# Antibody variants against a polymerase beta nucleotidyltransferase domain

The target was a polymerase beta nucleotidyltransferase domain-containing protein from Campylobacterota, possibly a single domain of it.

Target sequence (residues unprefixed): MKKKLIEILGADDNVQFAYLFGSYADDSFTEKSDVDIAVYLYDHSFDAKISLHHTLEKALYKDVDMVCLNEVKNIYLLENILNNGILMKDHEDRDFFEVKKQHEIIDFKNFKRYIDAA

Starting antibody Fv (heavy chain H:, light chain L:, each numbered sequentially): VH: QVQLVQSGAEVKKPGASVKVSCKASGYTFTSHPLHWVRQAPGQGLEWMGRIMPDEGFTKYAPRLQDRVTMTRDTSTSTVYMELSSLRSEDTAVYYCARFESPPGRTLAYWGQGTTVTVSS VL: DVVMTQSPLSLPVTLGQPASISCKSSQSLLQSNGKTSLNWFQQRPGQSPRRLIYEASNRFSGVPDRFSGSGSGTDFTLKISRVEAEDVGVYYCMQNYGSPYTFGQGTRLEIK

Computed backbone of the complex, before any changes:
Amino acid sequence: MKKKLIEILGADDNVQFAYLFGSYADDSFTEKSDVDIAVYLYDHSFDAKISLHHTLEKALYKDVDMVCLNEVKNIYLLENILNNGILMKDHEDRDFFEVKKQHEIIDFKNFKRYIDAA
Amino acid sequence: QVQLVQSGAEVKKPGASVKVSCKASGYTFTSHPLHWVRQAPGQGLEWMGRIMPDEGFTKYAPRLQDRVTMTRDTSTSTVYMELSSLRSEDTAVYYCARFESPPGRTLAYWGQGTTVTVSS
Amino acid sequence: DVVMTQSPLSLPVTLGQPASISCKSSQSLLQSNGKTSLNWFQQRPGQSPRRLIYEASNRFSGVPDRFSGSGSGTDFTLKISRVEAEDVGVYYCMQNYGSPYTFGQGTRLEIK
Repeated sequence: MKKKLIEILGADDNVQFAYLFGSYADDSFTEKSDVDIAVYLYDHSFDAKISLHHTLEKALYKDVDMVCLNEVKNIYLLENILNNGILMKDHEDRDFFEVKKQHEIIDFKNFKRYIDAA
Repeated sequence: QVQLVQSGAEVKKPGASVKVSCKASGYTFTSHPLHWVRQAPGQGLEWMGRIMPDEGFTKYAPRLQDRVTMTRDTSTSTVYMELSSLRSEDTAVYYCARFESPPGRTLAYWGQGTTVTVSS
Repeated sequence: DVVMTQSPLSLPVTLGQPASISCKSSQSLLQSNGKTSLNWFQQRPGQSPRRLIYEASNRFSGVPDRFSGSGSGTDFTLKISRVEAEDVGVYYCMQNYGSPYTFGQGTRLEIK
């Protein structure tokens, strides 16, 4: 699974960097588990996302839950991907992305603690 | 329906800076990188770099990376290219361009070009 | 950087005759997914570049079928089966296999 995913993502020039996350990343998966993949794309138009999603499902013979990191807004989902995900493809922009997003996660958590203390 | 409209021609002295704009329309601005390509008089095309409008990440050609800065304003769907410490060899037409969506991935949409003249 | 070398740099052609432009890359442009990162552009006098061919051999919509691309690995060819007056201009190959993207020097096609 992981080796094949690295090869597929490595070969796709639209993918800058990517993570495997969820049950396949922590080895809690079952035969019915979706493969959770997060991608940062050069072109993240609707057609580009559908094309990549189809390619992944066809190649893996599994249902794929693909997250587009360019567009993710859910802080808890983002935190899980960054902290617990397995890097499948790397790029120099990944470090900048992680720093920026970790700051956003910290700011959100500080704001939530403030509200909850009130 | 994709359109890239660039700012007007500029005349600059050596040592100055120039900032060229490229306003995008007809598509979701943040979903595609924008590229800059220049062409000196009677010369070929030179790729300068690109910007990811969603996060603002840039990649520059190594030859220019010390002098070029690309930025964007998502509220106006506009990308900017600034070239500093201008020299006479920077006299060129500057194009912004966008890739076609998959399956064809090439510079399919080009702005009209912006002429920058650097003279003493 | 991947160096792209075009030949000839100047190509005078008689109307109605074929034209052939060579482009060679300093390394293979073949991706592991089987696609080739080689593109062709046309620049008519006074105009912005115009896309012609992607992935070495695929014409864009609106490009006349007299244009064809071929080649693989490092050796590529653009052919025009019957040159028309509107084909006058400069033709560029470009690789988008890796950054920085690089262009050939250009081939100026003229009617003699």

All structures were computer models, and the effects on binding were predicted from them rather than measured.

## The heavy-chain loops

The first variant, H:Phe57Thr + H:Arg105Ile, came out far behind the starting design, the initial reference, in the prediction. H:Phe57 had rested against target residues Tyr40, Asp93, Phe96 and Phe97, while H:Arg105 had formed a salt bridge with Asp13 and a hydrogen bond with Asn14. The variant could not be placed reliably on the target. An aromatic ring and a positive charge had gone together, so their effects could not be separated.

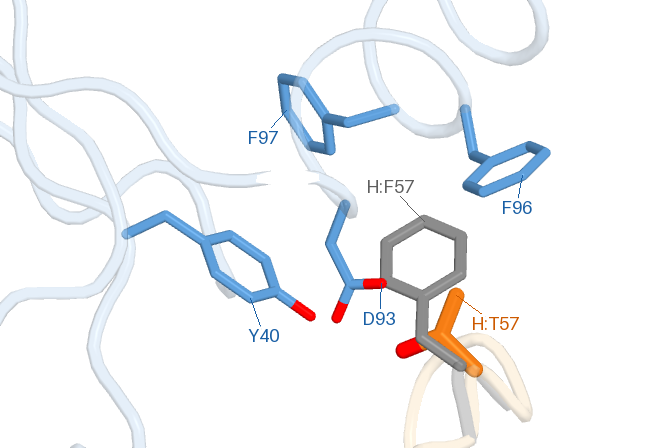
H:Phe57Thr laid onto the reference pose near Tyr40, Asp93, Phe96 and Phe97, with the old side chain gray, the new one orange and target residues blue. In every panel, a dashed line is a polar contact in that particular model; only those that persist from model to model count as bonds in the text.

H:Ser31Thr + H:Ser101Arg left predicted affinity about the same and was not kept. H:Thr31 preserved the serine's main-chain hydrogen bond and packing with His44. Where H:Ser101 had only grazed the target, arginine formed a salt bridge with Asp12, lay against Asn14 and Asp43, and bonded to Asp43 through its backbone. H:Pro102 also reached Asp47, but H:His32 lost its hold on Asp43, perhaps cancelling these gains.

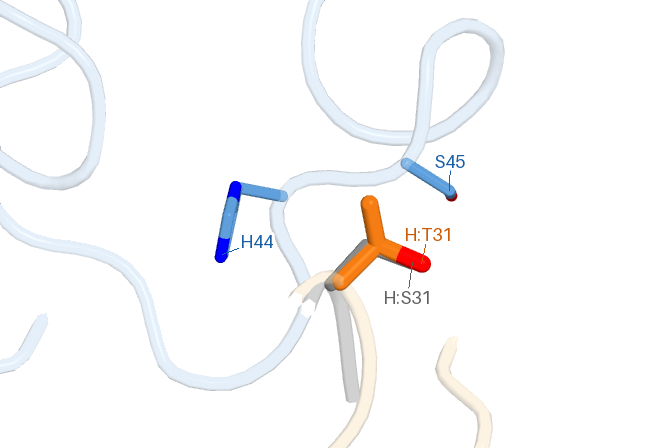
H:Ser31Thr beside target residues His44 and Ser45.

With H:Ser31His + H:Pro33Phe, the modelled interface deteriorated sharply. In the reference, these small CDR-H1 residues had sat against His44 and Tyr42, respectively. No dependable binding geometry emerged for the variant. The larger rings may have crowded a loop that approached the target closely enough for backbone hydrogen bonding, though either mutation could have been responsible.

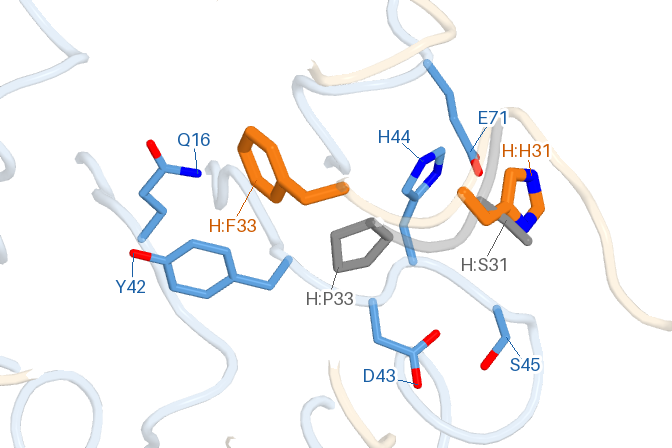
H:Ser31His + H:Pro33Phe with target residues including Tyr42, Asp43 and His44.

Predicted affinity decreased greatly with H:His32Tyr alone. The histidine had both touched and hydrogen-bonded to Asp43, whereas the tyrosine variant had no trustworthy bound structure. Tyrosine can also donate a hydrogen bond, but its hydroxyl lies farther from the backbone, so the site may have lacked room for it.

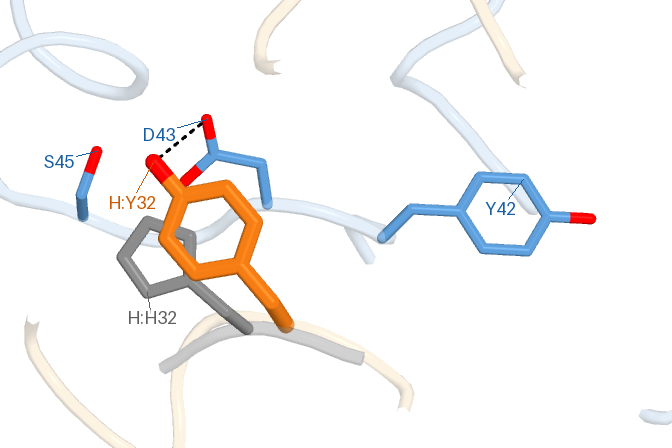
H:His32Tyr near target residues Tyr42, Asp43 and Ser45.

## CDR-H3 and the surface around Asn14

H:Arg105Pro came out far ahead in the prediction and became the reference. It gave up the arginine's salt bridge to Asp13 and hydrogen bond to Asn14, leaving only a glancing contact with Asp13. Elsewhere in the loop, however, H:Phe99 settled against Tyr42 and Asp43, and H:Ser101 against Asn14. Proline restricts the backbone and may have favored a loop shape whose overall fit was worth more than an ion pair.

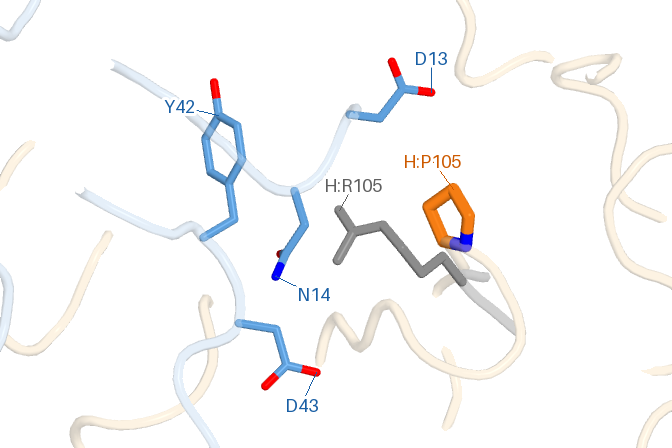
H:Arg105Pro with target residues Asp13, Asn14, Tyr42 and Asp43.

Adding H:Ser101Val made no appreciable difference to predicted affinity, so the reference retained serine. Both residues lay against Asn14 and bonded to Asp43 through the backbone, an interaction that needs no side-chain hydroxyl. Valine added packing with Asp43, and H:Pro105 with Asp13, while H:Phe99 lost its contact with Asp43. The packing seemed to have been largely redistributed.

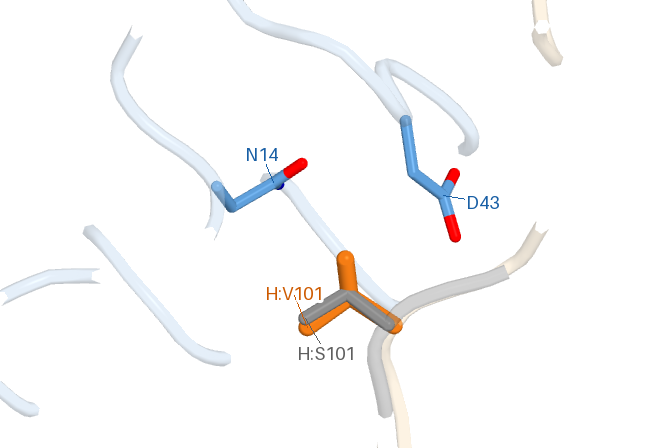
H:Ser101Val beside target residues Asn14 and Asp43.

## The aromatic patch and the surroundings of Asp43

H:Phe57Val caused a large decrease in predicted affinity. The phenyl ring had spanned Tyr40, Asp93, Phe96 and Phe97, but valine scarcely reached Asp93 and Phe96. The antibody shifted, breaking the salt bridge from H:Arg50 to Asp93 and separating H:Met52 and H:Asp54 from Tyr40. Hydrophobicity alone was apparently insufficient: the broad ring probably also held neighboring CDR-H2 residues in position.

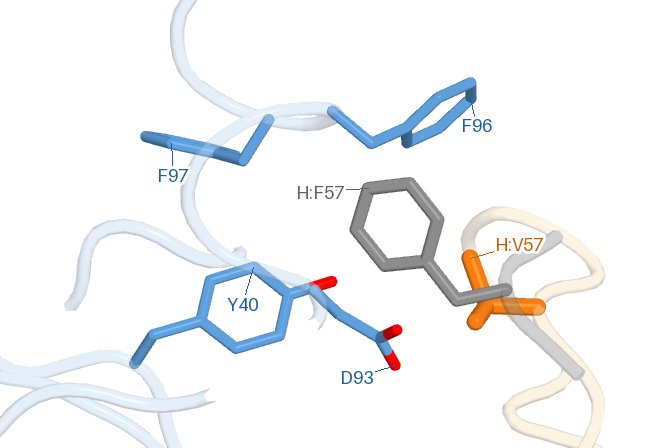
H:Phe57Val facing target residues Tyr40, Asp93, Phe96 and Phe97.

The pair H:Glu55Thr + H:Phe99Arg came out far behind in the prediction. H:Glu55 had formed salt bridges with Lys100 and Lys101 and leaned on Tyr40 and Phe97, while H:Phe99 had covered Tyr42 and Asp43. The variant's placement was too uncertain to assign new contacts. Threonine lacks glutamate's reach and charge, and arginine put a charge where a nonpolar ring had been, so either could have done the damage.

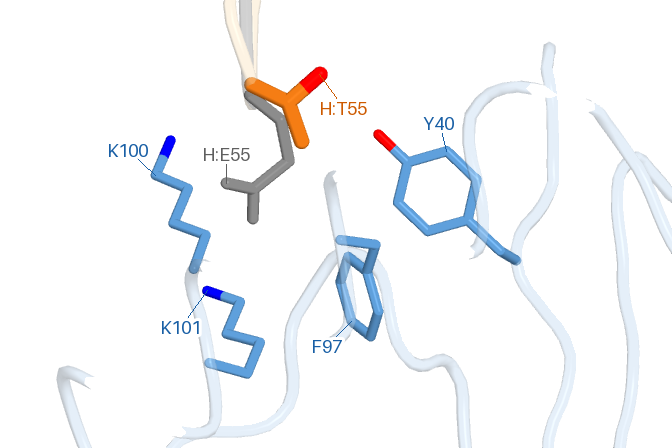
H:Glu55Thr laid onto the reference pose near target residues Tyr40, Phe97, Lys100 and Lys101.

The modelled interface deteriorated with H:Glu100His. Glutamate and histidine alike made only marginal contact with Asp43, so the contacts did not explain the result. An indirect effect on the shape or charge of CDR-H3 was possible.

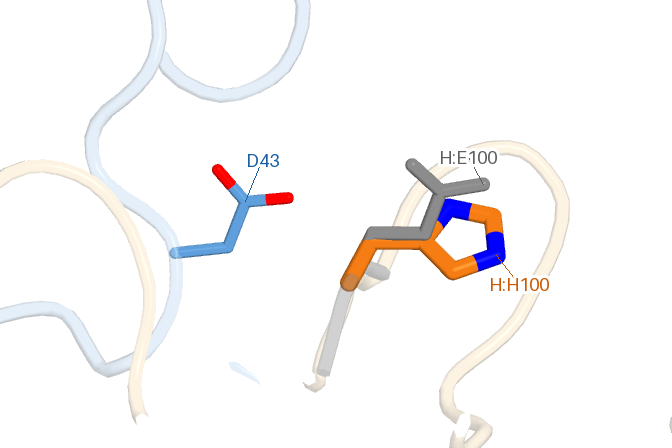
H:Glu100His near target residue Asp43.

For H:His32Asn + H:Phe57Leu, predicted affinity decreased steeply. Asparagine kept the hydrogen bond to Asp43 but not the histidine's packing. Leucine met Asp93 and Phe96 but missed Tyr40 and Phe97. H:Ser31 gained contact with Ser45, while L:Gln31 lost its hydrogen bond to Asp13. Incomplete coverage of the aromatic patch would fit the earlier valine result, although the mutation at H:32 may also have contributed.

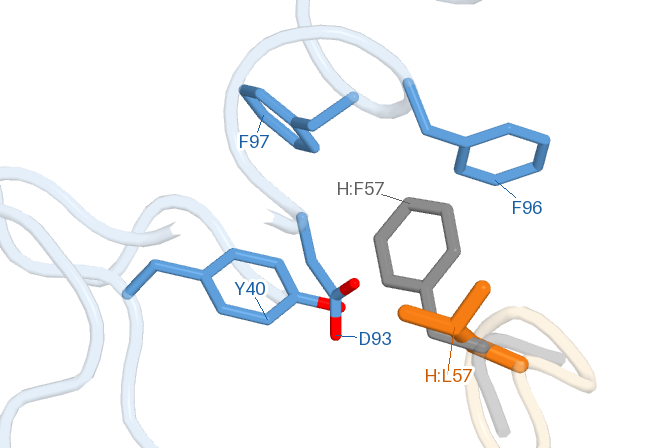
H:Phe57Leu facing target residues Tyr40, Asp93, Phe96 and Phe97.

## The target loops bearing Asp13 and Tyr42

With H:Ser31Glu + L:Gln31Lys, predicted affinity increased, and both mutations entered the reference. L:Lys31 turned a hydrogen bond with Asp13 into a salt bridge, again giving that carboxylate a positive partner. H:Glu31 kept the main-chain bond to His44 and extended its packing to Ser45, although it approached the similarly charged Glu71. H:Glu55 lost a backbone hydrogen bond to Lys100. The new ion pair was a plausible source of the gain, but neither mutation was tested alone.

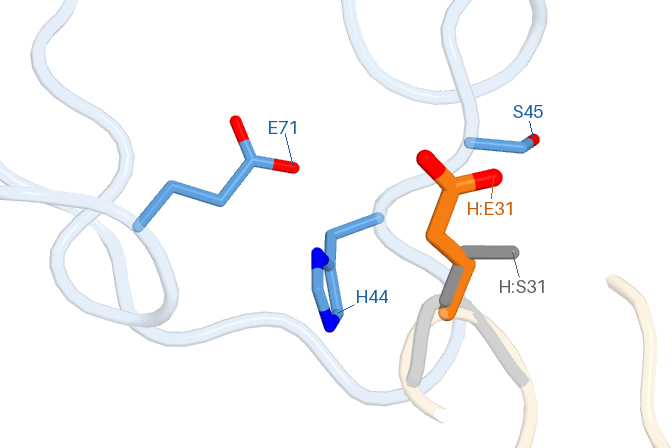
H:Ser31Glu with target residues His44, Ser45 and Glu71.

H:Pro33Thr + H:Ser101Val improved the modelled interface and was carried forward. Proline had simply rested against Tyr42. Threonine, which has the backbone NH and side-chain hydroxyl that proline lacks, kept that contact and added hydrogen bonds to the Tyr42 main chain. H:Val101 reproduced the serine's contacts with Asn14 and Asp43. Elsewhere, H:Met52 gained packing with Gln16 and L:Lys31 with Asp13, while H:Asp54 lost its bond to Tyr40. Because H:Ser101Val alone had been neutral in an earlier reference, threonine was the likelier cause.

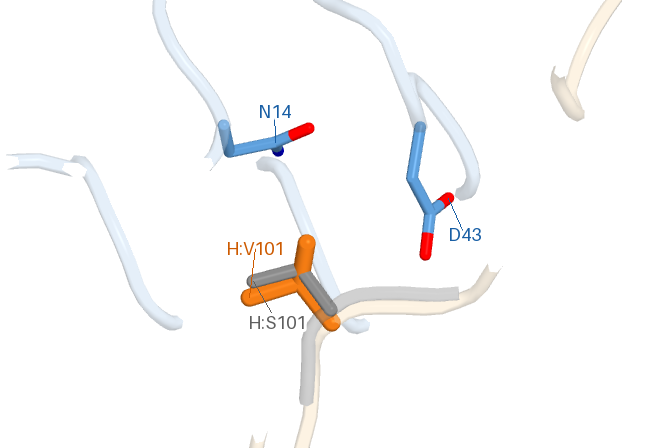
H:Ser101Val with target residues Asn14 and Asp43.

## CDR-H2 and the rim of the interface

H:Glu55Tyr came out about level in the prediction, and glutamate stayed. Tyrosine preserved the packing against Tyr40, Phe97 and Lys100, but replaced the salt bridges to Lys100 and Lys101 with a hydrogen bond to Lys101. H:Asp54 also lost its packing with Asn70. A negative charge therefore seemed dispensable at H:55 when the side chain offered enough reach and a polar tip.

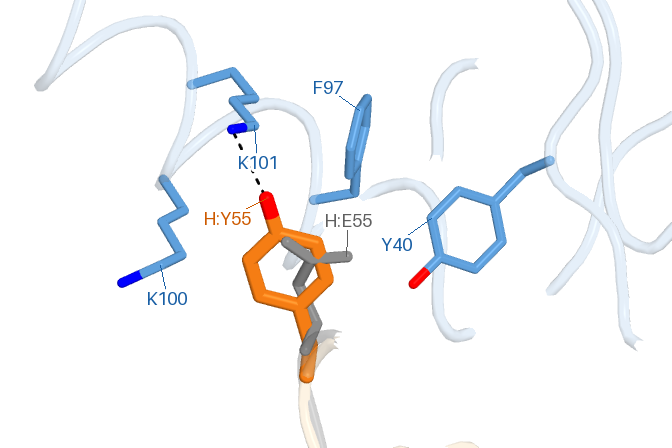
H:Glu55Tyr among target residues Tyr40, Phe97, Lys100 and Lys101.

The modelled interface deteriorated severely with H:Arg50Leu + H:Asp54Thr. H:Arg50 by now only skimmed Gln16, Tyr42, His91 and Asp93, and leucine made no consistent contact. H:Asp54 had hydrogen-bonded to His44 and Asn70, which threonine merely brushed, and H:Glu55 no longer lay against Lys100. The loss of the carboxylate's hydrogen bonds offered the most visible explanation, but a supporting role for the arginine could not be excluded.

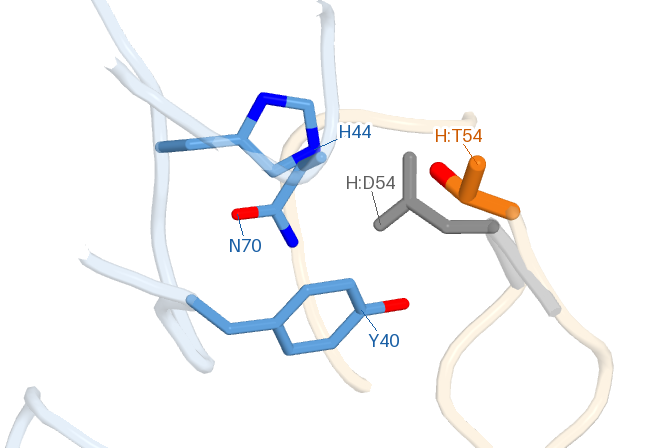
H:Asp54Thr near target residues Tyr40, His44 and Asn70.

H:Arg50Asn + H:Phe57Lys came out behind in the prediction. Asparagine lost even the arginine's faint contacts. Lysine lay along Asp93 and Phe96 and formed a salt bridge with Asp93, but did not reach Tyr40 or Phe97. Packing was also lost between H:Met52 and Gln16, H:Asp54 and Asn70, and H:Glu55 and Tyr40. The ion pair may have partly compensated for the missing ring, though the accompanying mutation left this uncertain.

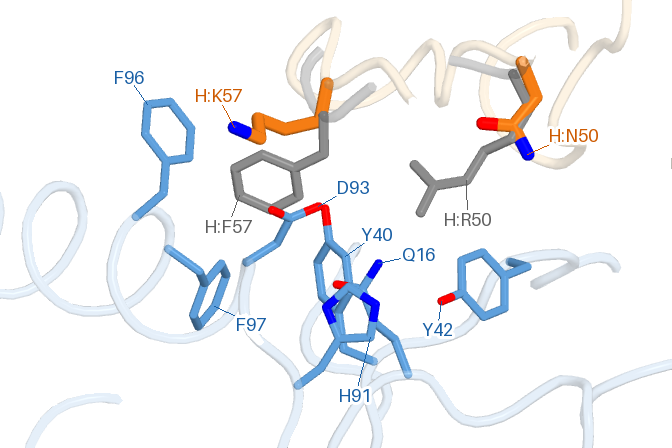
H:Arg50Asn + H:Phe57Lys with target residues including Tyr40, Tyr42, Asp93, Phe96 and Phe97.

Predicted affinity held roughly steady with H:Glu31Ser + H:Met52Ile, and the reference was unchanged. Serine kept the interactions with His44, giving up the Ser45 contact but also removing the charge near Glu71. Isoleucine retained methionine's contacts with Tyr40 and Tyr42 but not Gln16, and H:His32 regained packing with Asp43. Unless the mutations offset each other, glutamate at H:31 had contributed little.

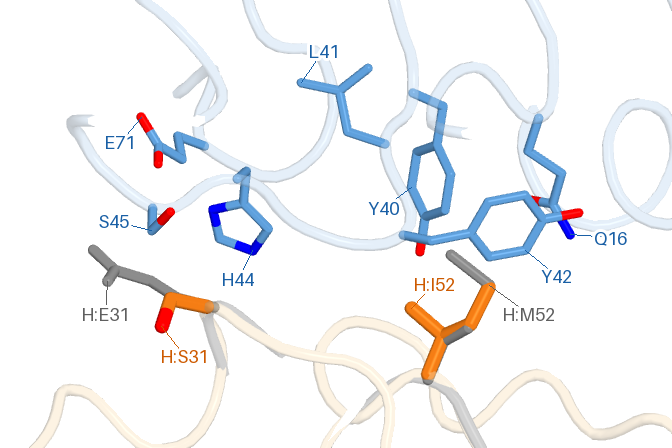
H:Glu31Ser + H:Met52Ile with target residues including Gln16, Tyr40, Tyr42, His44, Ser45 and Glu71.

H:Arg50Tyr + L:Asn33Arg decreased predicted affinity and was not kept. Tyrosine sat more firmly against Tyr42 than arginine had, and H:His32 gained packing with Asp43. However, L:Asn33 had touched Ala11 and hydrogen-bonded to its backbone, whereas the longer arginine only grazed Ile8 and Thr55. That loss may have outweighed the new packing, although removing H:Arg50 could itself have been costly.

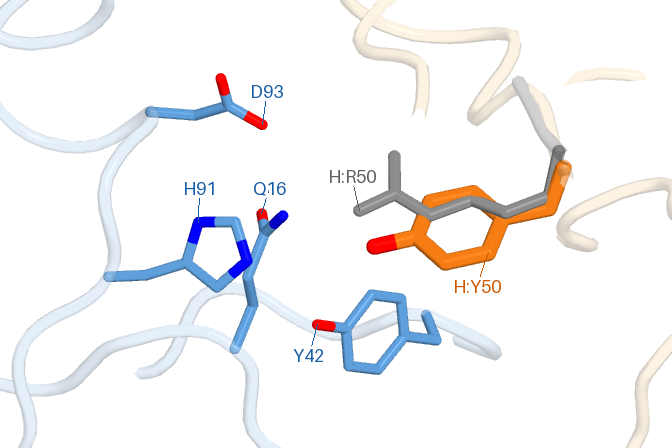
H:Arg50Tyr near target residues Gln16, Tyr42, His91 and Asp93.

## The interface as a whole

The best design carried H:Ser31Glu + H:Pro33Thr + H:Ser101Val + H:Arg105Pro + L:Gln31Lys. It came out far ahead of the starting antibody in the prediction, and its interface was modelled with confidence.

Final sequence: VH: QVQLVQSGAEVKKPGASVKVSCKASGYTFTEHTLHWVRQAPGQGLEWMGRIMPDEGFTKYAPRLQDRVTMTRDTSTSTVYMELSSLRSEDTAVYYCARFEVPPGPTLAYWGQGTTVTVSS VL: DVVMTQSPLSLPVTLGQPASISCKSSQSLLKSNGKTSLNWFQQRPGQSPRRLIYEASNRFSGVPDRFSGSGSGTDFTLKISRVEAEDVGVYYCMQNYGSPYTFGQGTRLEIK

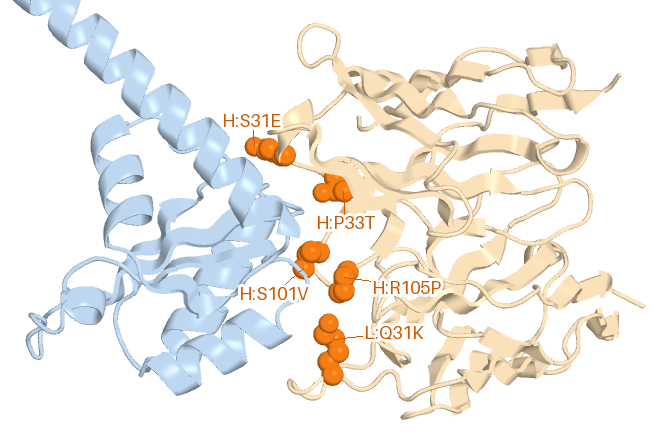
The whole final complex, with the target pale blue, the antibody pale orange and side chains that differ from the start as orange spheres.

The predictions favored phenylalanine at H:57, covering the patch formed by Tyr40, Asp93, Phe96 and Phe97. Every variant without that ring fell behind. Around it, they favored a hydrophobic residue at H:52, a long side chain with a polar end at H:55 (glutamate or tyrosine), and probably aspartate at H:54 to bond with His44 and Asn70.

Along the target segment from Tyr42 to His44, backbone hydrogen bonds appeared to carry much of the interface. The favored arrangement had threonine at H:33, histidine at H:32 and phenylalanine at H:99, while H:31 and H:101 accepted several side chains. Proline at H:105 gave the clearest predicted gain from a single mutation. On the light chain, paired mutations pointed less certainly to lysine at L:31 opposite Asp13 and asparagine at L:33 beside the Ala11 backbone.

The predictions argued against a small side chain at H:57, tyrosine at H:32 and histidine at H:100. They also discouraged placing bulky rings at H:31 and H:33 together and, tentatively, replacing H:Arg50, which was only ever mutated alongside another residue. Overall, they favored aromatic coverage and closely fitting loops over extra salt bridges gained at the expense of either.